# Mutations along a helical minibinder facing a bacterial MEKHLA domain-containing protein

The target is a MEKHLA domain-containing protein from Bacteria; the sequence shown may be one domain of it. The binder is a 93-residue minibinder.

Target sequence: MPCVDAAWIRRLLDSHAMWLKQELIDRSGSIEAQSERLFLAPFVVASHLDSADPIFNYGNRQALDLWEMSWEGFTATPSRLTAEPALRGERARMLRQVTSRGYVADYRGVRISGTGRRFLVQHATVWNVLDEDGSRLGQAVAFSDWTPLAPLP

Starting binder sequence: PDYSSLSDGELEALLRAVYARATARFRAAARRAARRSRAGGRGRRRQRARIFARVRLGLQLMVQEIPETLTDAQKERADDLIEELHERFEALQ

This is the structural model for those sequences.
């Protein structure tokens, strides 16, 4: 399990609970226990910090498996590059909606793994990750609904 | 509340009013804080940022509820307007 900033995990989880009115995971135990629980969760979780072209700063085991990347590779990857090129504008619009609304819970989109495999994500929740003062630090996504797609011709 | 009965003009007026009220709340709270502040420049900027973040959060929670009740056509129109208005709101920082 990769070493992950405990403060980031707390903010990600607290923000989810605040926006969605629902805990993403069981919050019992230490932040280290919660971090392990999130990493091993049976659904995908990923996040990035705010920037002009955000790079992933976290992906749990399911995310790393789905995107077919090591931790080091995933956390060096601009999130934009994992969206199908023709649909990158739609992803950008969704991220702007999350910025203004705090979260969306119905994102769907085609993503591309590190080996070029296409998959359709459905019913994904995307939310703003806030610091303790309410300032936006980045965004996170969680989903369990995805389907492999045939290669493009 | 169910906003689906609003005309396009009424929906636009609602969204503009929501953002105008948030702007006014921020400006009033910032002015009140500035009048009472003994903080130096960095302290005043941090206090202003906290006030802004609190107003932003309330605004986002309100704006999140509006699209949930809209028809698909209304959602498209509202989404574009919300994006424009929110960008202007963020520029107040």
């Amino acid at each position: 399990m990769p070493c992950v900033d405990a403060a980031w995990i707390r903010r990600l989880l607290d923000s989810h609970a605040m926006w969605l009115k629902q805990e993403l995971i069981d919050r019992s135990g230490s932040i280290e226990a919660q971090s392990e629980r999130l990493f091993l969760a049976p659904f995908v979780v990923a996040s990035h910090l705010d920037s002009a072209d955000p790079i992933f700063n976290y992906g749990n085991r399911q995310a790393l498996d789905l995107w077919e990347m090591s931790w080091e590779g995933f956390t060096a990857t601009p999130s934009r590059l994992t969206a199908e090129p023709a649909l990158r504008g739609e992803r950008a619009r969704m991220l702007r909606q999350v910025t203004s609304r705090g979260y969306v819970a119905d994102y769907r989109g085609v993503r591309i793994s590190g080996t070029g495999r296409r998959f359709l994500v459905q019913h994904a929740t995307v939310w703003n990750v806030l610091d303790e003062d309410g300032s936006r630090l980045g965004q996170a996504v969680a989903f369990s609904d995805w389907t492999p797609l045939a290669p493009l011709p | 509340p169910d906003y689906s009965s609003l005309s396009d003009g009424e929906l636009e007026a609602l969204l503009r009013a929501v953002y105008a009220r948030a702007t006014a709340r921020f400006r009033a709270a910032a002015r009140r804080a500035a009048r009472r502040s003994r903080a130096g420049g960095r302290g005043r900027r941090r206090q202003r940022a906290r006030i802004f973040a609190r107003v932003r959060l309330g605004l986002q929670l309100m704006v999140q509820e509006i699209p949930e009740t809209l028809t698909d056509a209304q959602k498209e129109r509202a989404d574009d307007l919300i994006e424009e208005l929110h960008e202007r709101f963020e520029a107040l920082q």

The binder meets the target through its helices 2 and 3. In the starting model, helix 2 lies near the target's Met18 and Trp19, which are helical, and near the loop residues Tyr103, Asp133 and Gly134. Both helices also approach the target's helical stretch from Arg96 to Arg101. This surface is mixed: a greasy patch around Trp19, several positively charged arginines, and exposed backbone that can accept or donate hydrogen bonds.

Every structure here is a computer prediction, and so is every verdict on binding, which is drawn from the modelled complexes; nothing has been measured. In each trial, the baseline is the best design so far.

## Trial 1: P67R

Position 67 is on binder helix 2. In the baseline, here the starting design, Pro67 rests against the target's Arg101.

Following P67R, the modelled complex shows strongly improved binding. The mutation is carried forward.

Arg67 still lies against Arg101, although the two carry like charges. Elsewhere, binder Gln60 gains a hydrogen bond to the backbone of Ser100, while Asp79 loses one to Gln97. The contacts alone do not account for so large a gain; one possible reason is that proline fits poorly within a helix, and arginine relieves that.

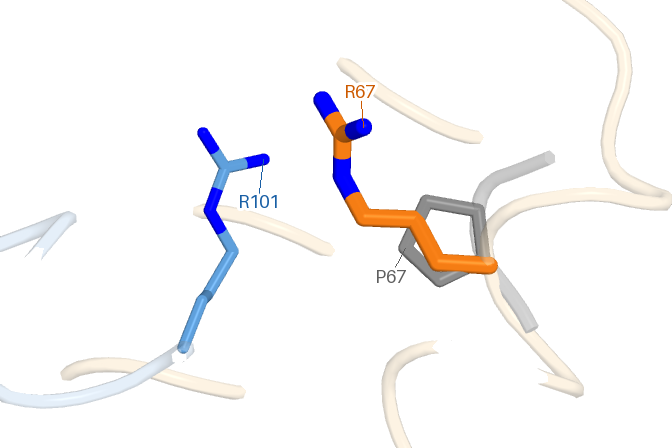
P67R beside target residue Arg101, with the old binder laid onto the new pose; the old side chain is gray, the new one orange and the target blue. Each close-up shows one of several predicted models, with close polar atoms joined by dashes; the text goes by what most predictions agree on, which may be fewer bonds.

## Trial 2: Q60L

Gln60, on helix 2, lies against the target's Trp19, and its side chain hydrogen-bonds to the backbone of Thr99 and Ser100. The mutation puts leucine there.

On the matter of Q60L, predicted binding suffers badly. The baseline stays as it was.

The model offers no pose reliable enough to read new contacts from. Leucine is similar in size but cannot form side-chain hydrogen bonds, so the loss of those to Thr99 and Ser100 is a likely cause.

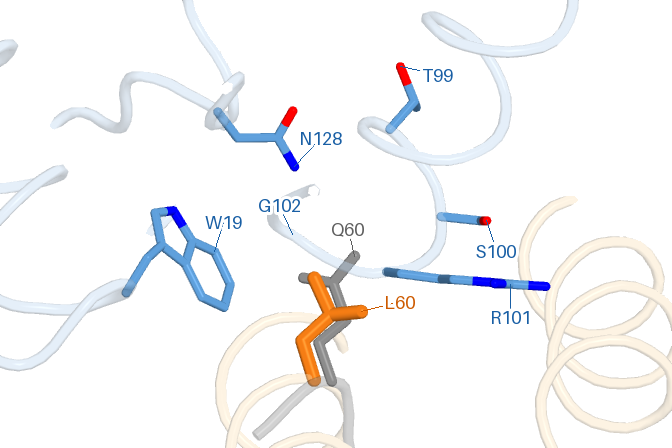
Q60L, with target residues Trp19, Thr99, Ser100, Arg101, Gly102 and Asn128.

## Trial 3: Q64Y

One helical turn further along, Gln64 touches the target's Arg101 and Tyr103 and hydrogen-bonds to the backbone of both. Tyrosine replaces it.

The Q64Y variant's predicted binding to the target falls far below the baseline, which is kept.

Again the predicted pose is too uncertain to yield contacts. Tyrosine is much bulkier than glutamine and lacks its amide group, so it probably cannot take over the same role.

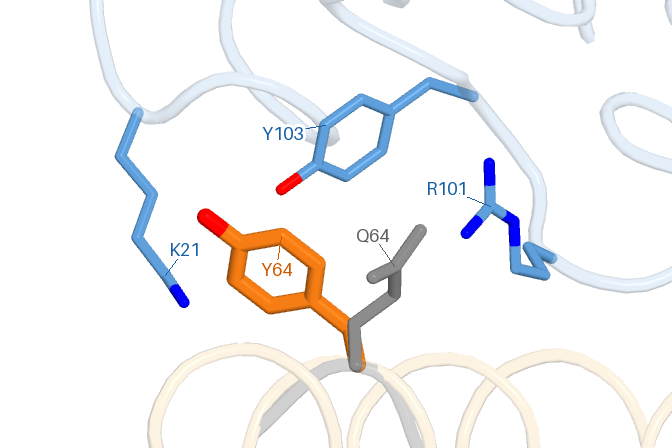
Q64Y, laid onto the earlier design's pose, with target residues Lys21, Arg101 and Tyr103.

## Trial 4: P1V and H86S

Two mutations come together. Pro1, in the loop at the binder's start, has no lasting contact with the target. His86, on helix 3, sits against the target's Ser100.

Computed P1V with H86S vs. the baseline; outcome negative for predicted binding. Neither mutation is kept.

Val1 remains clear of the target, and Ser86 still touches Ser100. Binder Ala53 loses its contact with Gly134. Serine is smaller than histidine and may fill the space less well, but the pair was not separated.

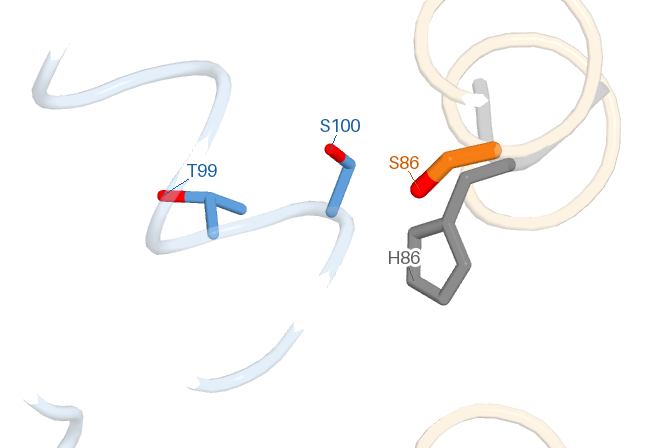
H86S, with target residues Thr99 and Ser100.

## Trial 5: L57V

Leu57 is on helix 2, against the target's Met18 and Trp19. Valine, also greasy but smaller, takes its place.

Following L57V, the modelled complex shows improved binding. Valine joins the baseline.

Val57 keeps its contact with Met18, gives up Trp19 and meets Gly134 instead. The smaller side chain may allow a better fit here, though the exchange of contacts does not prove it.

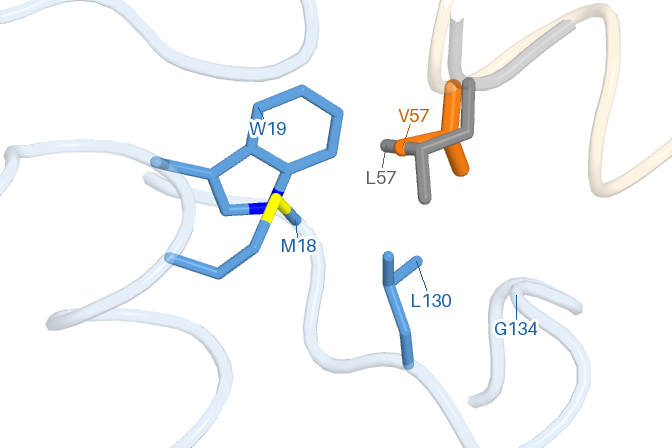
L57V, with target residues Met18, Trp19, Leu130 and Gly134.

## Trial 6: R54K and Q64V

Both positions are on helix 2. Arg54 forms a salt bridge with the target's Asp133. Gln64 touches Arg101 and Tyr103, with hydrogen bonds to the backbone of each.

On the matter of R54K with Q64V, predicted binding suffers badly. The baseline is unchanged.

Lys54 keeps the positive charge but only grazes Asp133. Val64 retains contact with Tyr103 alone. Gln60 also loses its contact with Arg101, and His86 a hydrogen bond to the backbone of Ser100. Valine cannot replace glutamine's side-chain hydrogen bonds, a plausible part of the loss, but the two mutations cannot be told apart.

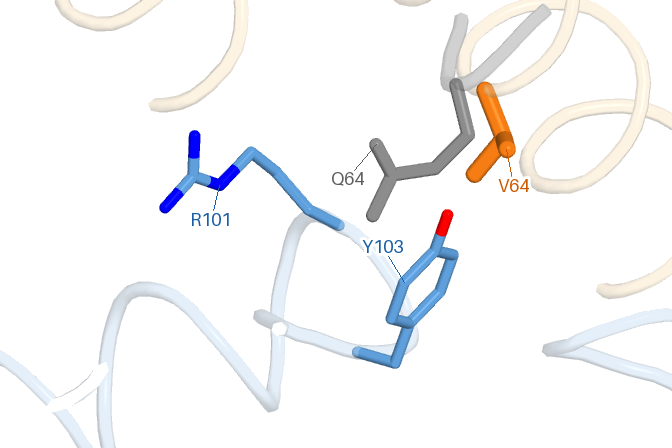
Q64V, with target residues Arg101 and Tyr103.

## Trial 7: Q60N and E83S

Gln60, on helix 2, lies against Trp19 and Arg101 of the target and hydrogen-bonds to the backbone of Thr99 and Ser100. Glu83, on helix 3, forms a salt bridge with the target's Arg96. They become asparagine and serine.

The Q60N and E83S variant's predicted binding falls far short of the baseline, which carries on.

No trustworthy pose emerges, so the new contacts are unknown. Asparagine has glutamine's amide on a shorter side chain, and serine has no charge to offer Arg96; either change, or both, could be responsible.

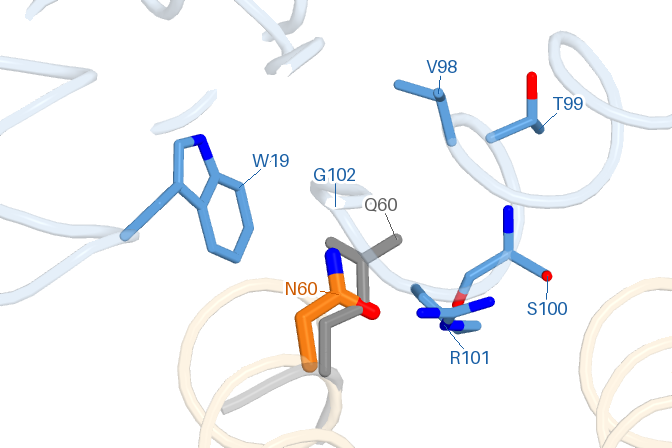
Q60N, laid onto the earlier design's pose, with target residues Trp19, Val98, Thr99, Ser100, Arg101 and Gly102.

## Trial 8: R50E and E83Q

Arg50, on helix 2, lies against the target's Asp133. Glu83, on helix 3, pairs with Arg96. The first becomes glutamate, the second glutamine.

Computed R50E with E83Q vs. the baseline; outcome strongly negative for predicted binding. Both mutations are dropped.

The model does not settle on a dependable pose. Charge offers a likely reason: Glu50 would bring a negative charge towards Asp133, while Gln83 gives up the negative charge that suits Arg96. Their separate shares are unknown.

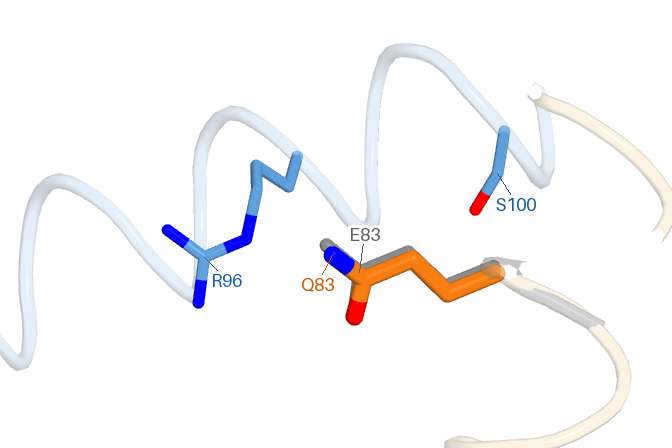
E83Q, laid onto the earlier design's pose, with target residues Arg96 and Ser100.

## Trial 9: R56M

Arg56 is on helix 2 and only brushes the target's Gly134. Methionine replaces it.

Following R56M, the modelled complex shows essentially unchanged binding. The baseline keeps its arginine.

Met56 makes no lasting contact. Arg54's salt bridge with Asp133 and His86's hydrogen bond to the backbone of Ser100 also disappear from the model, yet the prediction hardly moves. The slight contact at position 56 probably explains why its own change matters little; why the other losses cost nothing visible is unclear.

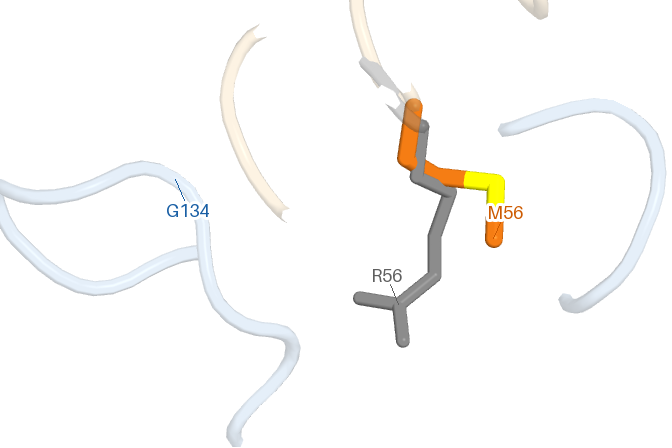
R56M, with target residue Gly134.

## Trial 10: V63Y and Q64N

These neighbours are on helix 2. Val63 has no stable contact with the target. Gln64 touches Arg101 and Tyr103 and hydrogen-bonds to the backbone of both.

On the matter of V63Y with Q64N, predicted binding improves. Both mutations enter the baseline.

Tyr63 now lies against Arg101, and Asn64 keeps a hydrogen bond to that residue's backbone but loses Tyr103. Ala53 reaches Ser135, and Glu65 and Glu68 each form a salt bridge with the target's Lys21. In exchange, Gln60 loses its hydrogen bond to the backbone of Ser100, and Asp79 and Asp80 lose salt bridges with Arg101 and Arg93. The new charge pairs with Lys21 may help, but neither mutation can be credited alone.

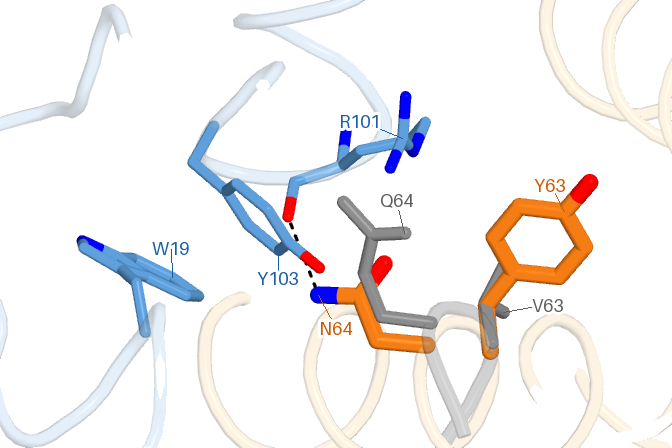
V63Y and Q64N, with target residues Trp19, Arg101 and Tyr103.

## Trial 11: Y63D

Tyr63, on helix 2, rests against the target's Arg101. Aspartate replaces it.

The Y63D variant's predicted binding to the target underperforms the baseline, so tyrosine remains.

Asp63 has no firm contact with the target. Gln60 regains a hydrogen bond to the backbone of Ser100, but Ile82 loses its contact with that residue. Aspartate's charge is opposite to that of Arg101, yet its side chain is much smaller, which probably explains the lost contact.

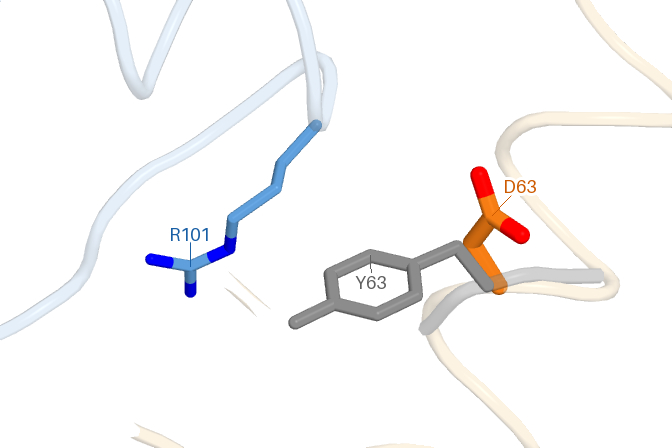
Y63D, with target residue Arg101.

## Trial 12: R67M and E83D

Arg67, on helix 2, lies against the target's Arg101 despite their like charges. Glu83, on helix 3, holds its salt bridge with Arg96. Methionine and aspartate are the replacements.

Computed R67M with E83D vs. the baseline; outcome strongly negative for predicted binding. The baseline stands.

Met67 just grazes Arg101, and Asp83 has no lasting contact. Tyr63 picks up Ser100, while Ile82 loses it and His86 loses a hydrogen bond to the backbone of Thr99. Aspartate keeps the negative charge on a shorter side chain, so falling short of Arg96 is a reasonable explanation, with Met67's share unresolved.

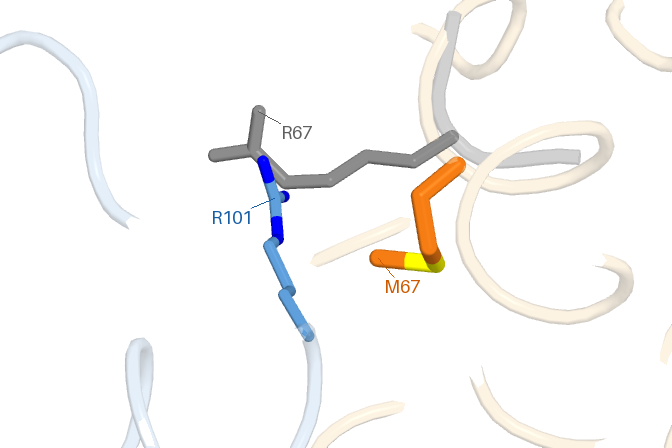
R67M, with target residue Arg101.

## Trial 13: I82E

Ile82 is on helix 3, against the target's Ser100. Glutamate replaces it.

Following I82E, the modelled complex shows impaired binding. Isoleucine stays.

Glu82 still touches Ser100 and adds a hydrogen bond to it. Gln60 gains one to the backbone of Ser100, and Asp79 a salt bridge with Arg101. Against this, Ala53 loses Ser135 and His86 loses Thr99 entirely. The contacts do not clearly explain the result.

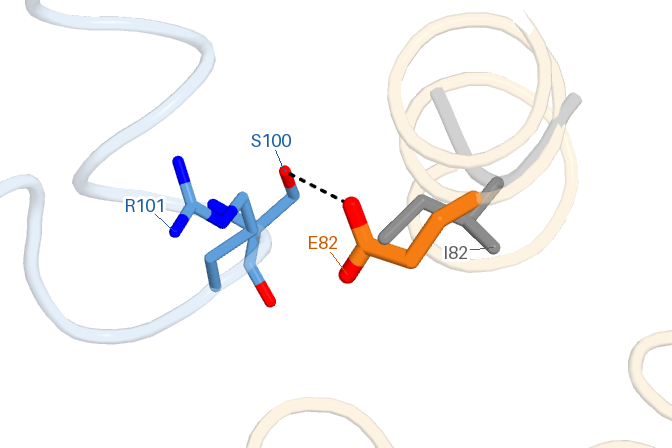
I82E, with target residues Ser100 and Arg101.

## Trial 14: Y19T and D79Y

Tyr19, on helix 1, has no lasting contact with the target. Asp79, on helix 3, only skims Gln97 and Arg101. They become threonine and tyrosine.

On the matter of Y19T with D79Y, predicted binding suffers. Neither is retained.

Thr19 stays clear of the target. Tyr79 touches Arg93, Arg96 and Gln97, with hydrogen bonds to Arg96 and the backbone of Arg93, and Glu76 gains a salt bridge with Arg93. Meanwhile Ala53 loses Ser135, Tyr63 loses Arg101 and Glu65 loses Lys21. The bulky Tyr79 may gain its contacts at the expense of those on helix 2.

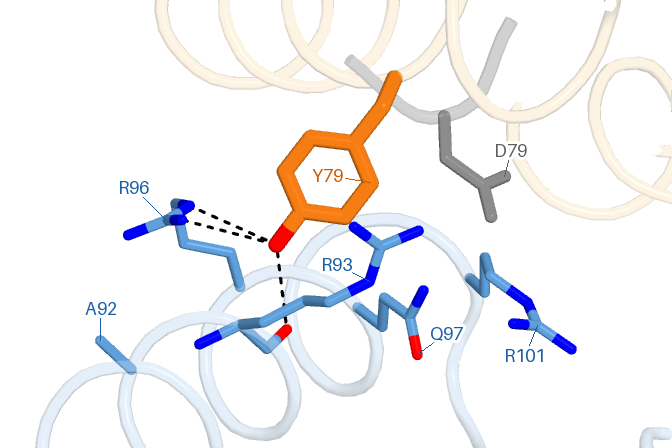
D79Y, with target residues Ala92, Arg93, Arg96, Gln97 and Arg101.

## Trial 15: Y63F and I82M

Tyr63, on helix 2, lies against Arg101, and Ile82, on helix 3, against Ser100. Phenylalanine and methionine replace them.

The Y63F and I82M variant's predicted binding underperforms the baseline, and both mutations are set aside.

Neither new side chain keeps a firm contact. Gln60 gains a hydrogen bond to the backbone of Ser100, and Glu68 trades its salt bridge with Lys21 for a hydrogen bond to Tyr103. Ala53 loses Ser135, and His86 its hydrogen bond to the backbone of Thr99. Phenylalanine lacks tyrosine's polar hydroxyl, which may matter beside Arg101, but Met82 could equally be involved.

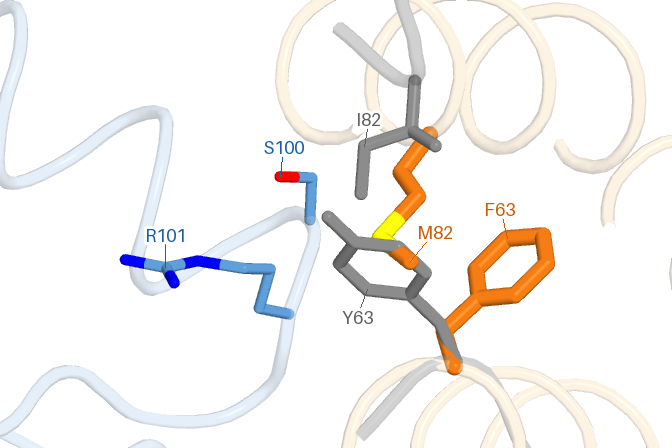
Y63F and I82M, with target residues Ser100 and Arg101.

## The final design and what this target wants

The best design is the one reached in trial 10, carrying P67R, L57V, V63Y and Q64N. Its binding is predicted to be far better than the starting design's.

Final binder sequence: PDYSSLSDGELEALLRAVYARATARFRAAARRAARRSRAGGRGRRRQRARIFARVRVGLQLMYNEIRETLTDAQKERADDLIEELHERFEALQ

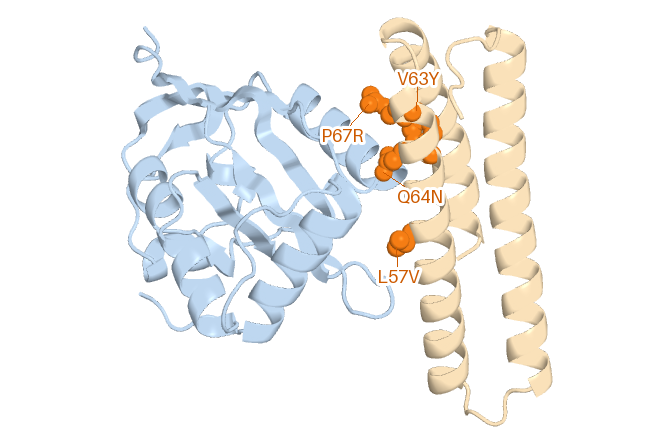
The whole final complex, with the target in pale blue, the binder in pale orange and the side chains that differ from the start as orange spheres.

The predictions favor a helix 2 that combines polar reach with small greasy contacts. Position 60 wants glutamine, which meets Trp19 and bonds to the backbone near Thr99; leucine fails alone, and asparagine fails alongside a change at 83. Position 64 wants a modest amide: asparagine works together with Tyr63, tyrosine fails alone, and valine fails in a pair. Position 57 favors valine over leucine near Met18 and Gly134.

Beside Arg101, tyrosine at 63 is predicted to beat aspartate, and probably phenylalanine, though that came with a second change. Arginine at 67 clearly beats proline and may beat methionine, despite its like charge.

Charge placement matters too. Glutamate at 83 suits Arg96: serine, glutamine and aspartate all accompany large predicted losses, but always with another mutation. Arginine at 50 suits Asp133, with the same caution. Glutamates at 65 and 68 can pair with Lys21, though neither was varied.

On helix 3, isoleucine at 82 is favored over glutamate, and keeping His86 and Asp79 looks prudent, though their replacements were tested only in pairs. Position 56 seems free to vary. What to avoid, on these predictions, is losing the side-chain hydrogen bonds at 60, setting a negative charge against Asp133, or judging a mutation by its new contacts alone: Glu82 and Tyr79 both gained some, and both variants were still predicted to bind less well.